# Mutating a minibinder against a LysR family transcriptional regulator

The target, a LysR family transcriptional regulator from Limosilactobacillus, possibly one domain of it: MFQQMKYFIVVVDEHSFTRAAEKCNISQSAISQQIKELNQNVGTPLLKRQGRSFELTPAGKYFYRQGKTLLNQIEQVLKNTRQIADNEQEEYVLKLGYLQMFGTTEFLKAVTIFAEQYPEVKVNITSG

The starting minibinder, 63 residues long: SMTKPEKIKKAMVDQTIDVFENSPDVDIYEFVITKISETEWILDVISTKGEVFRIRFVVEKIN

Folding the sequences together gives this model.
């Protein structure tokens, strides 16, 4: 995982090195150093001083937008990798059968809430 | 301790009961849970009007 990219995104989102450091559970000096190393690796400054604060450079704005997309893709790869490994473990399907009568709305609402809480369980619904 | 299939069935049953009990659109008289087998259960939701909504639950292992 590109930890320096994560730190950069949090600094931008918080508009504060201090708040970003708190959110990331590291010192302000540590997160500042990580951003310096990120600039060196990228080859250009991503932030610039703006009065008493900072703002994105044009390169920083591009990097921020693309970095968020890349981190989401990396997270998805990690989740899928873990799911492939977990498929060598026990997996379950919950098959639900009902008649489409009174209570269908309530039941389907319950299924939706369950599916959000247990995304690893495959849910098959049959009305009959 | 409960097995994974039992946890899955309990979670789905509990969520179903919760939604029906909190629905403004139906008045519930009773919930009846029947074990058919180690992998199959029936939940009957009985309204105060005598209507029955029957749900069949089957938990199957894929792998």

All structures and binding outcomes described here were computed, and none came from an assay.

The site had a strand edge beside a largely hydrophobic surface. The binder's third strand and the residues just beyond it paired with the target backbone at E91, V93, K95 and G97. Its first helix lay across target Y92, L94 and L96 and a helical face that included F107, A110 and F114. At one end, target F102 sat in a loop among several binder side chains. Every target residue named here is numbered 89 or above, and lower numbers belong to the binder.

Each round mutated the parent, meaning the best design up to that point.

## Round 1: M12G, F20E and V26F

The predicted outcome of M12G, F20E and V26F was a large loss of binding. In the parent's helix, M12 had contacted target L94, L96, A110, V111 and F114, and F20 had lain against G103, E106 and F107. Loop residue V26 had met F102 and E106. The variant could not be placed reliably. Removing a hydrophobic side chain and putting an acid near E106 were both plausible causes.

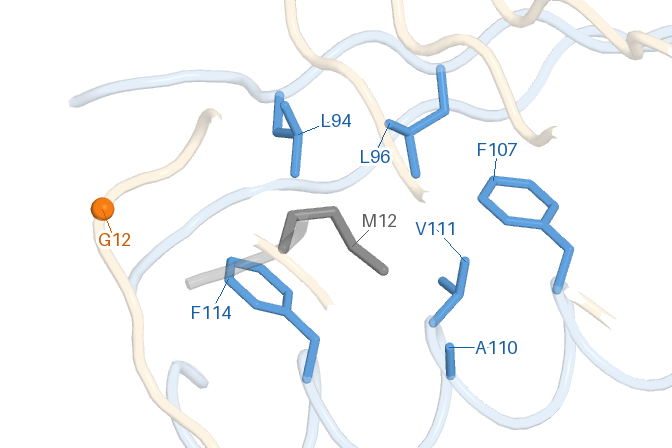
M12G, with the variant laid onto the parent's pose, showing the old side chain in gray, the new residue in orange and target L94, L96, F107, A110, V111 and F114 in blue. Throughout, dashed lines are the polar contacts of just the one model drawn; some don't hold up in repeat predictions, and the text doesn't count them.

## Round 2: K9M, S47N and R54T

The K9M, S47N and R54T variant was predicted to bind more strongly than the parent. Helix position 9, previously without a lasting contact, now grazed target L94. In the second strand, N47 rested on F102 as serine had, and third-strand position 54 stayed at the fringe of G97, Y98 and L99. Binder F57 lost L94. These small shifts did not explain the gain, and all three mutations were carried forward together.

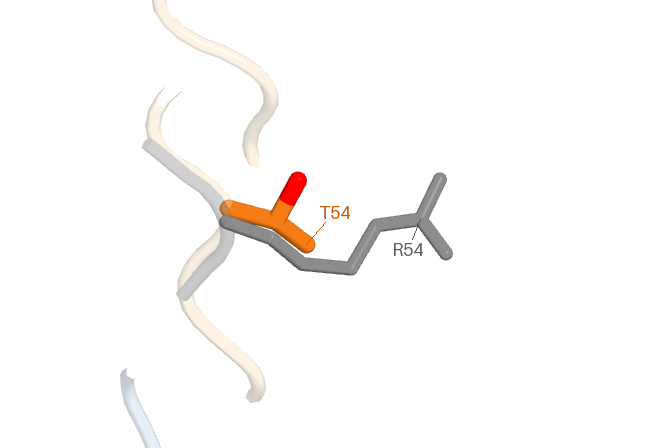
R54T, with no target residue near enough to draw.

## Round 3: M12F and E51D

With M12F and E51D, the modelled interaction lost strength against the parent. F12 reached target F107 in place of A110, while third-strand D51 kept the contact with F102. Nearby, binder A11 lost F114 and F20 lost F107, suggesting that a rigid ring disturbed a fit that flexible methionine had allowed.

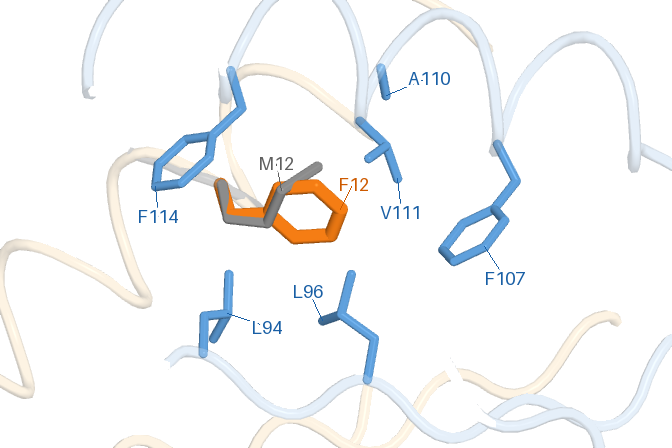
M12F among target L94, L96, F107, A110, V111 and F114.

## Round 4: M12F, S23A and F57L

When M12F, S23A and F57L were made, predicted binding went down. F12 again traded target A110 for F107, and binder F20 again lost F107. Alanine at loop position 23 lacked the hydroxyl that had hydrogen-bonded to E106, while third-strand L57 touched L94 as well as L96. The repeated pattern cast suspicion on M12F without isolating it.

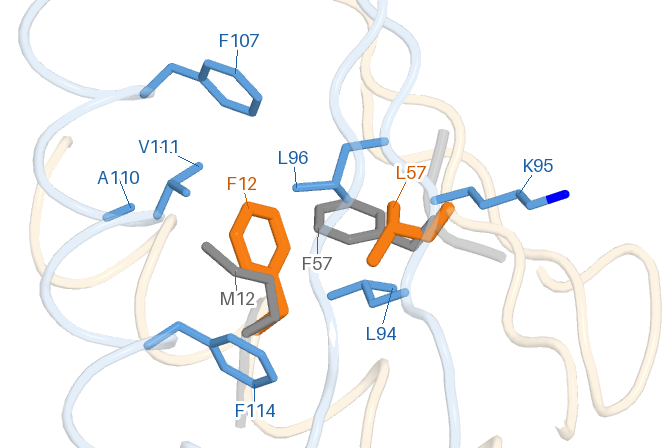
M12F and F57L with target residues including L94, L96, F107 and F114.

## Round 5: T16Y, F53H and K61R

Checked computationally, T16Y, F53H and K61R looked like a downgrade. Third-strand F53 had nestled among target Y98, M101, F102, G103, T104 and F107. The more polar histidine met only Q100 and F102, hydrogen-bonding to the latter's backbone. Helix residue Y16 pressed closer to F107 and A110 than threonine had, and R61, at the strand's end, lost the salt bridge to E90. The new contacts apparently did not repay those given up.

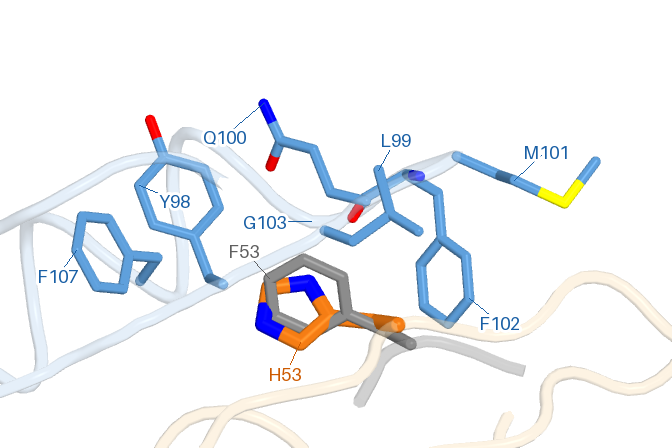
F53H beside the target stretch from Y98 to G103, and F107.

## Round 6: S23R and R56K

S23R and R56K were expected to leave the strength of the complex about unchanged. R23 replaced serine's hydrogen bond to target E106 with a salt bridge, while binder F20 lost F107 and V26 lost E106, so gains and losses may have cancelled. K56 kept the strand's hydrogen bond to G97, which involved only backbone atoms. The parent was retained.

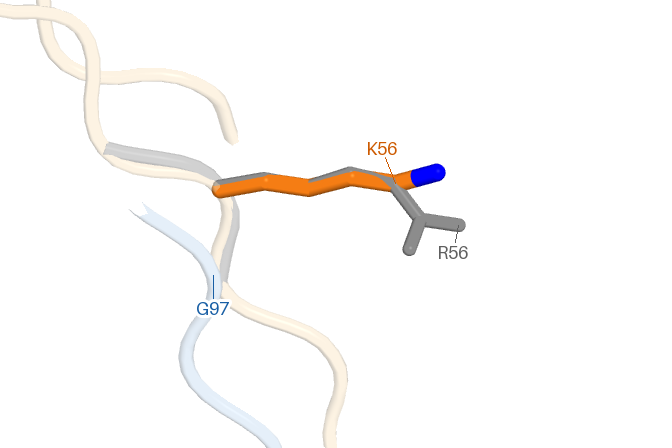
R56K opposite target G97.

## Round 7: V26N and V59Y

The computed result of V26N and V59Y was a loss of binding. N26 turned a packing contact with target E106 into a hydrogen bond. In the third strand, Y59 extended valine's contact with Y92 to V93 and L94, but binder K4, P5 and I8 all lost Y92. The larger ring may have crowded the start of the helix away from the target.

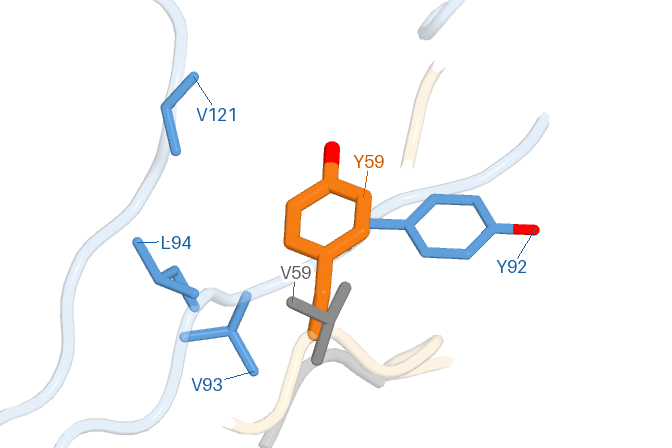
V59Y with target Y92, V93, L94 and V121.

## Round 8: M12I, E51P and F53M

The M12I, E51P and F53M variant was predicted to bind less strongly than the parent. Branched I12 no longer reached target L96 or A110, P51 left F102 and only skimmed Q100, and M53 lost M101, F102 and T104. Binder T54 gained a backbone hydrogen bond to L99, but thinner packing at all three mutated positions probably outweighed it.

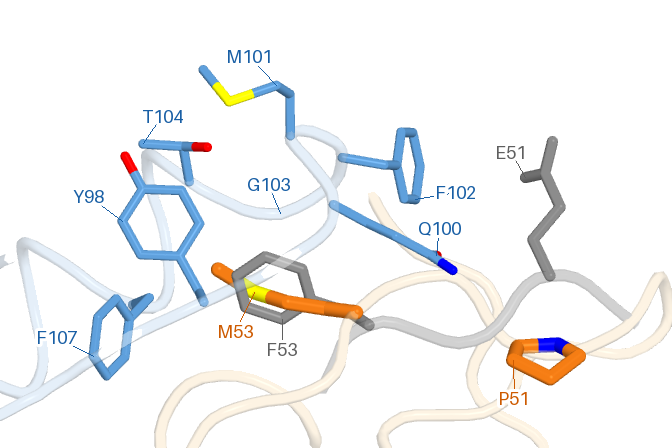
F53M and E51P near target Y98, Q100 to T104, and F107.

## Round 9: I17K

With I17K, the modelled interaction gained strength over the parent. Neither residue at this helix position made a lasting contact with the target, although binder F57 regained L94. Lysine may have suited a position away from the interface better than a hydrophobic residue, but the contacts offered no direct explanation. I17K was carried forward.

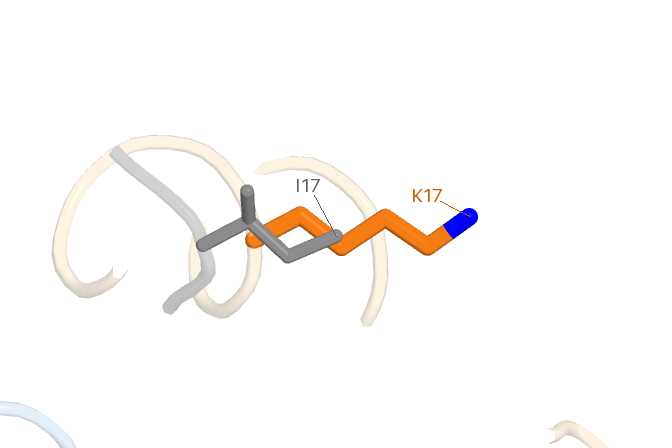
I17K, with no target residue within drawing distance.

## Round 10: N47Q

When N47Q was made, predicted binding fell. Both amides lay against target F102, but binder V26 shifted from E106 to F102 and F53 lost M101. Glutamine's extra methylene seemed enough to unsettle the packing around this target loop.

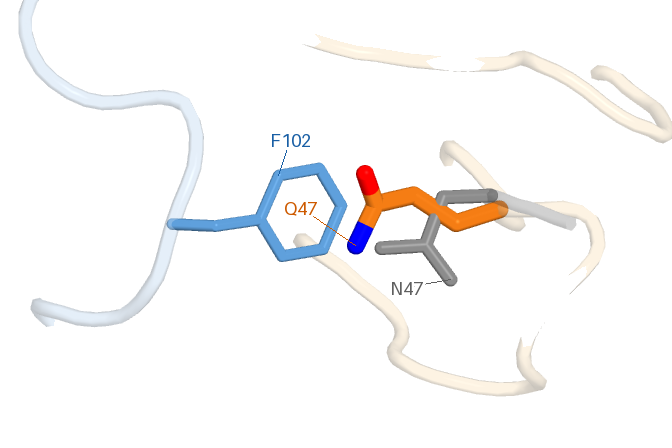
N47Q next to target F102.

## Round 11: V45I

In the computed comparison, V45I looked like a wash. Valine and isoleucine at this second-strand position both merely brushed target F102. The added carbon presumably found little surface to bury, and the mutation was not kept.

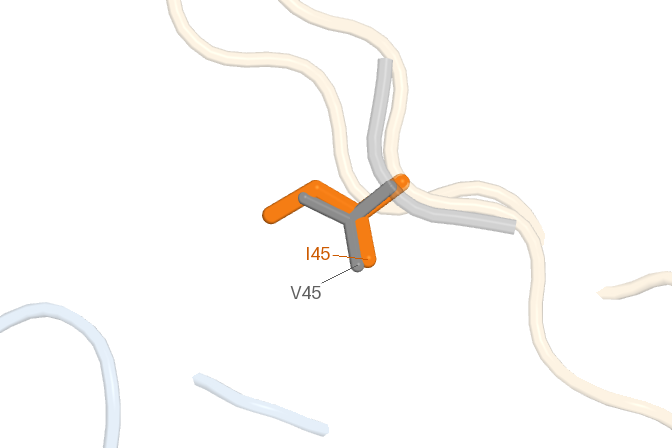
V45I, with no target residue close enough to appear.

## Round 12: I55Q

I55Q was expected to weaken the complex greatly. The parent's third-strand isoleucine had rested on target F107. Glutamine kept that contact, reached L96 and hydrogen-bonded to the G97 backbone, while binder F20 lost F107 and F53 lost M101. Burying an amide among hydrophobic groups strips it of water, and one new hydrogen bond probably fell well short of covering that cost.

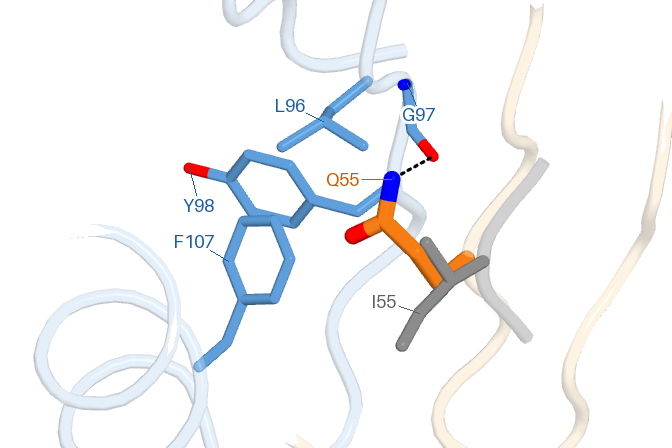
I55Q among target L96, G97, Y98 and F107.

## Round 13: V52W and F53W

The predicted outcome of V52W and F53W was a large loss of binding. Third-strand position 52 remained at the margin of target M101 and F102. W53 kept most of phenylalanine's partners, exchanging M101 for Q100. The contacts alone did not explain so large a fall, though two adjacent indoles may have been too bulky for the space beside the loop.

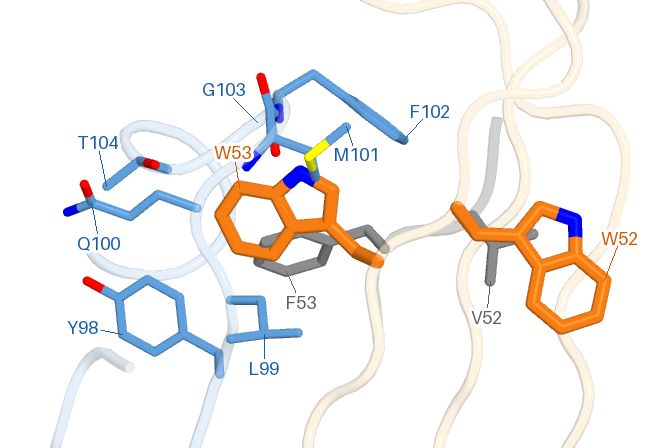
F53W and V52W along the target segment from Y98 to T104.

## Round 14: F53L

The F53L variant was predicted to bind less strongly than the parent. Leucine kept target Y98 and F102 and picked up Q100, but lost M101, G103, T104 and F107. Binder F20, V26 and I28 gained contact with F102 without rescuing the result. This single mutation suggested that position 53 needed phenylalanine's shape as well as its hydrophobicity.

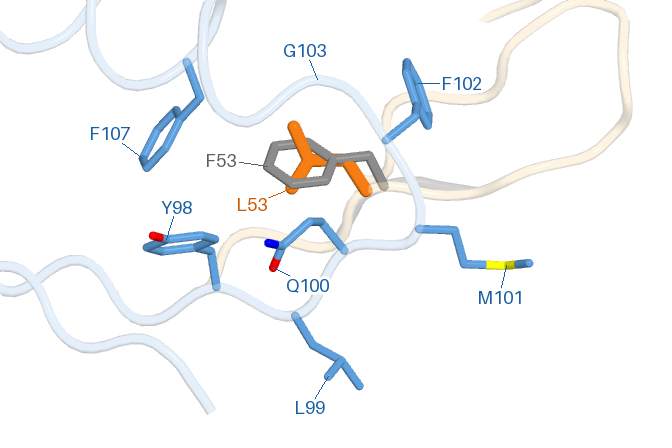
F53L with target Y98 to G103, and F107.

## Round 15: K4R and M12H

With K4R and M12H, the modelled interaction lost much of its strength. Near the start of the helix, R4 stayed on target Y92 and added a salt bridge to E120. H12 kept methionine's partners except A110, while binder F20 lost F107 and F53 lost M101 and T104. A polar imidazole in a hydrophobic pocket was the likelier cause, although the two mutations were not separated.

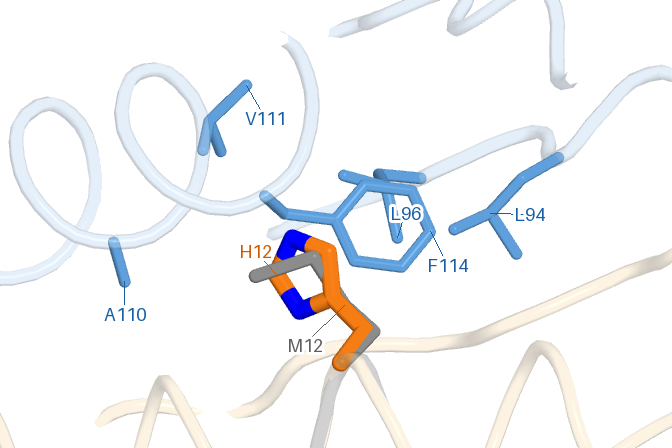
M12H, with the old binder laid onto the new pose, among target L94, L96, A110, V111 and F114.

## Round 16: V45L, E51W and E60Y

When V45L, E51W and E60Y were made, predicted binding dropped sharply. L45 remained peripheral to target F102, and W51 touched M101 as well as F102. In the third strand, Y60 kept the backbone bond to V93 and lay against V93 and K95, but could not form glutamate's salt bridge to K95. Binder I62 also lost Y92. The missing charge pair may have contributed, but its share was unknown.

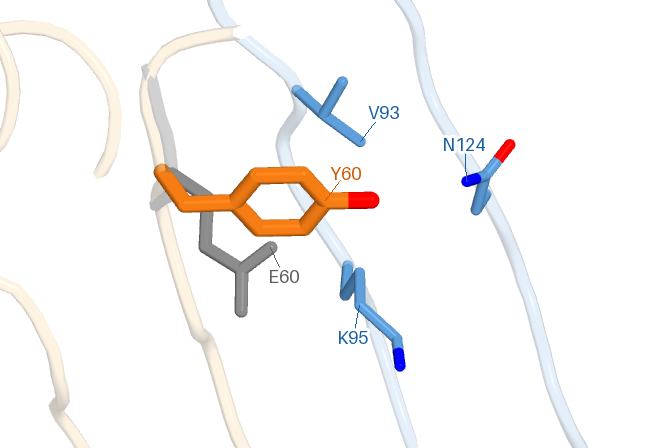
E60Y with target V93, K95 and N124.

## Round 17: F53M

Checked computationally on its own, F53M looked like a downgrade. Methionine held target Y98, G103 and F107 and added Q100, but gave up M101, F102 and T104, as in round 8. A slender, flexible chain seemed unable to cover the loop as the flat ring had.

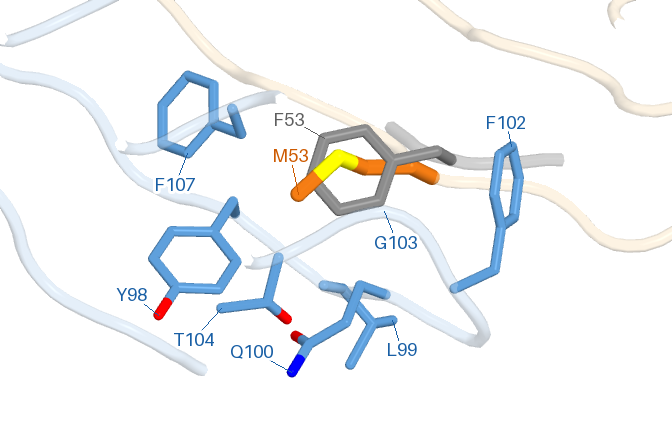
F53M near target residues including Y98, Q100, F102, G103 and F107.

## Round 18: R56G and F57L

R56G and F57L were expected to strengthen the complex. G56 preserved the backbone hydrogen bond to target G97, and L57 lay against L94 and L96 as phenylalanine had. The unchanged partners left the gain unexplained, though smaller side chains may have let the strands settle together more comfortably. F57L had also been in the losing variant of round 4, and neither mutation was tested alone. Both were carried forward.

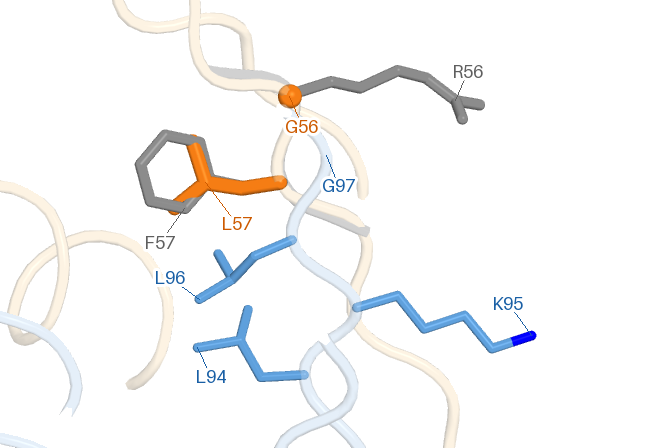
F57L and R56G opposite target L94, K95, L96 and G97.

## Round 19: G56S and E60D

The computed result of G56S and E60D was no real change in binding. S56 kept the backbone pairing with target G97 and added a further hydrogen bond to its backbone. The shorter D60 no longer lay against K95 but preserved the salt bridge to it and the backbone bond to V93. Keeping the pairing and the charge appeared sufficient, and the parent stayed.

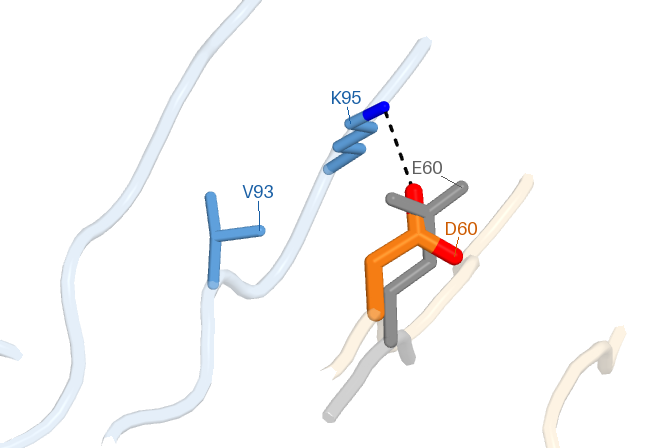
E60D beside target V93 and K95.

## The final design

The best design was the one made in round 18: SMTKPEKIMKAMVDQTKDVFENSPDVDIYEFVITKISETEWILDVINTKGEVFTIGLVVEKIN

It carried K9M, I17K, S47N, R54T, R56G and F57L, and was predicted to bind far better than the starting design, with a confidently modelled interface. The original helix contacts and strand pairing were largely preserved.

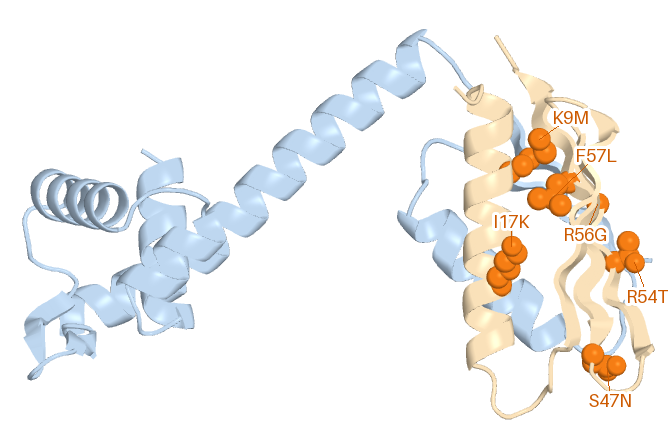
The whole final complex, with the target in pale blue, the binder in pale orange and the side chains that differ from the start as orange spheres.

## What this target wants from a binder

The predictions favored a strand paired with the target backbone from E91 to G97, beside a helix presenting hydrophobic I8, A11, M12, V19 and F20. The clearest preferences came from single mutations. Binder position 53 did best with phenylalanine, which outperformed leucine and methionine against the target's F102 loop and F107. Position 55 strongly favored hydrophobic isoleucine over glutamine, position 47 favored asparagine over the longer glutamine, and position 17, off the interface, favored lysine over isoleucine.

Evidence from combined mutations was less direct. It favored flexible, nonpolar methionine at binder position 12, since every variant that replaced it fared worse. It was also consistent with keeping an acid at 60 opposite target K95, a compact valine at 59 and leucine at 57 against L94 and L96. Position 56 paired through its backbone and tolerated several side chains.

The predictions argued against polar groups in the hydrophobic center and, more tentatively, against added bulky rings near target F102 or Y92. An extra hydrogen bond or salt bridge brought no predicted gain in variants that also lost existing packing.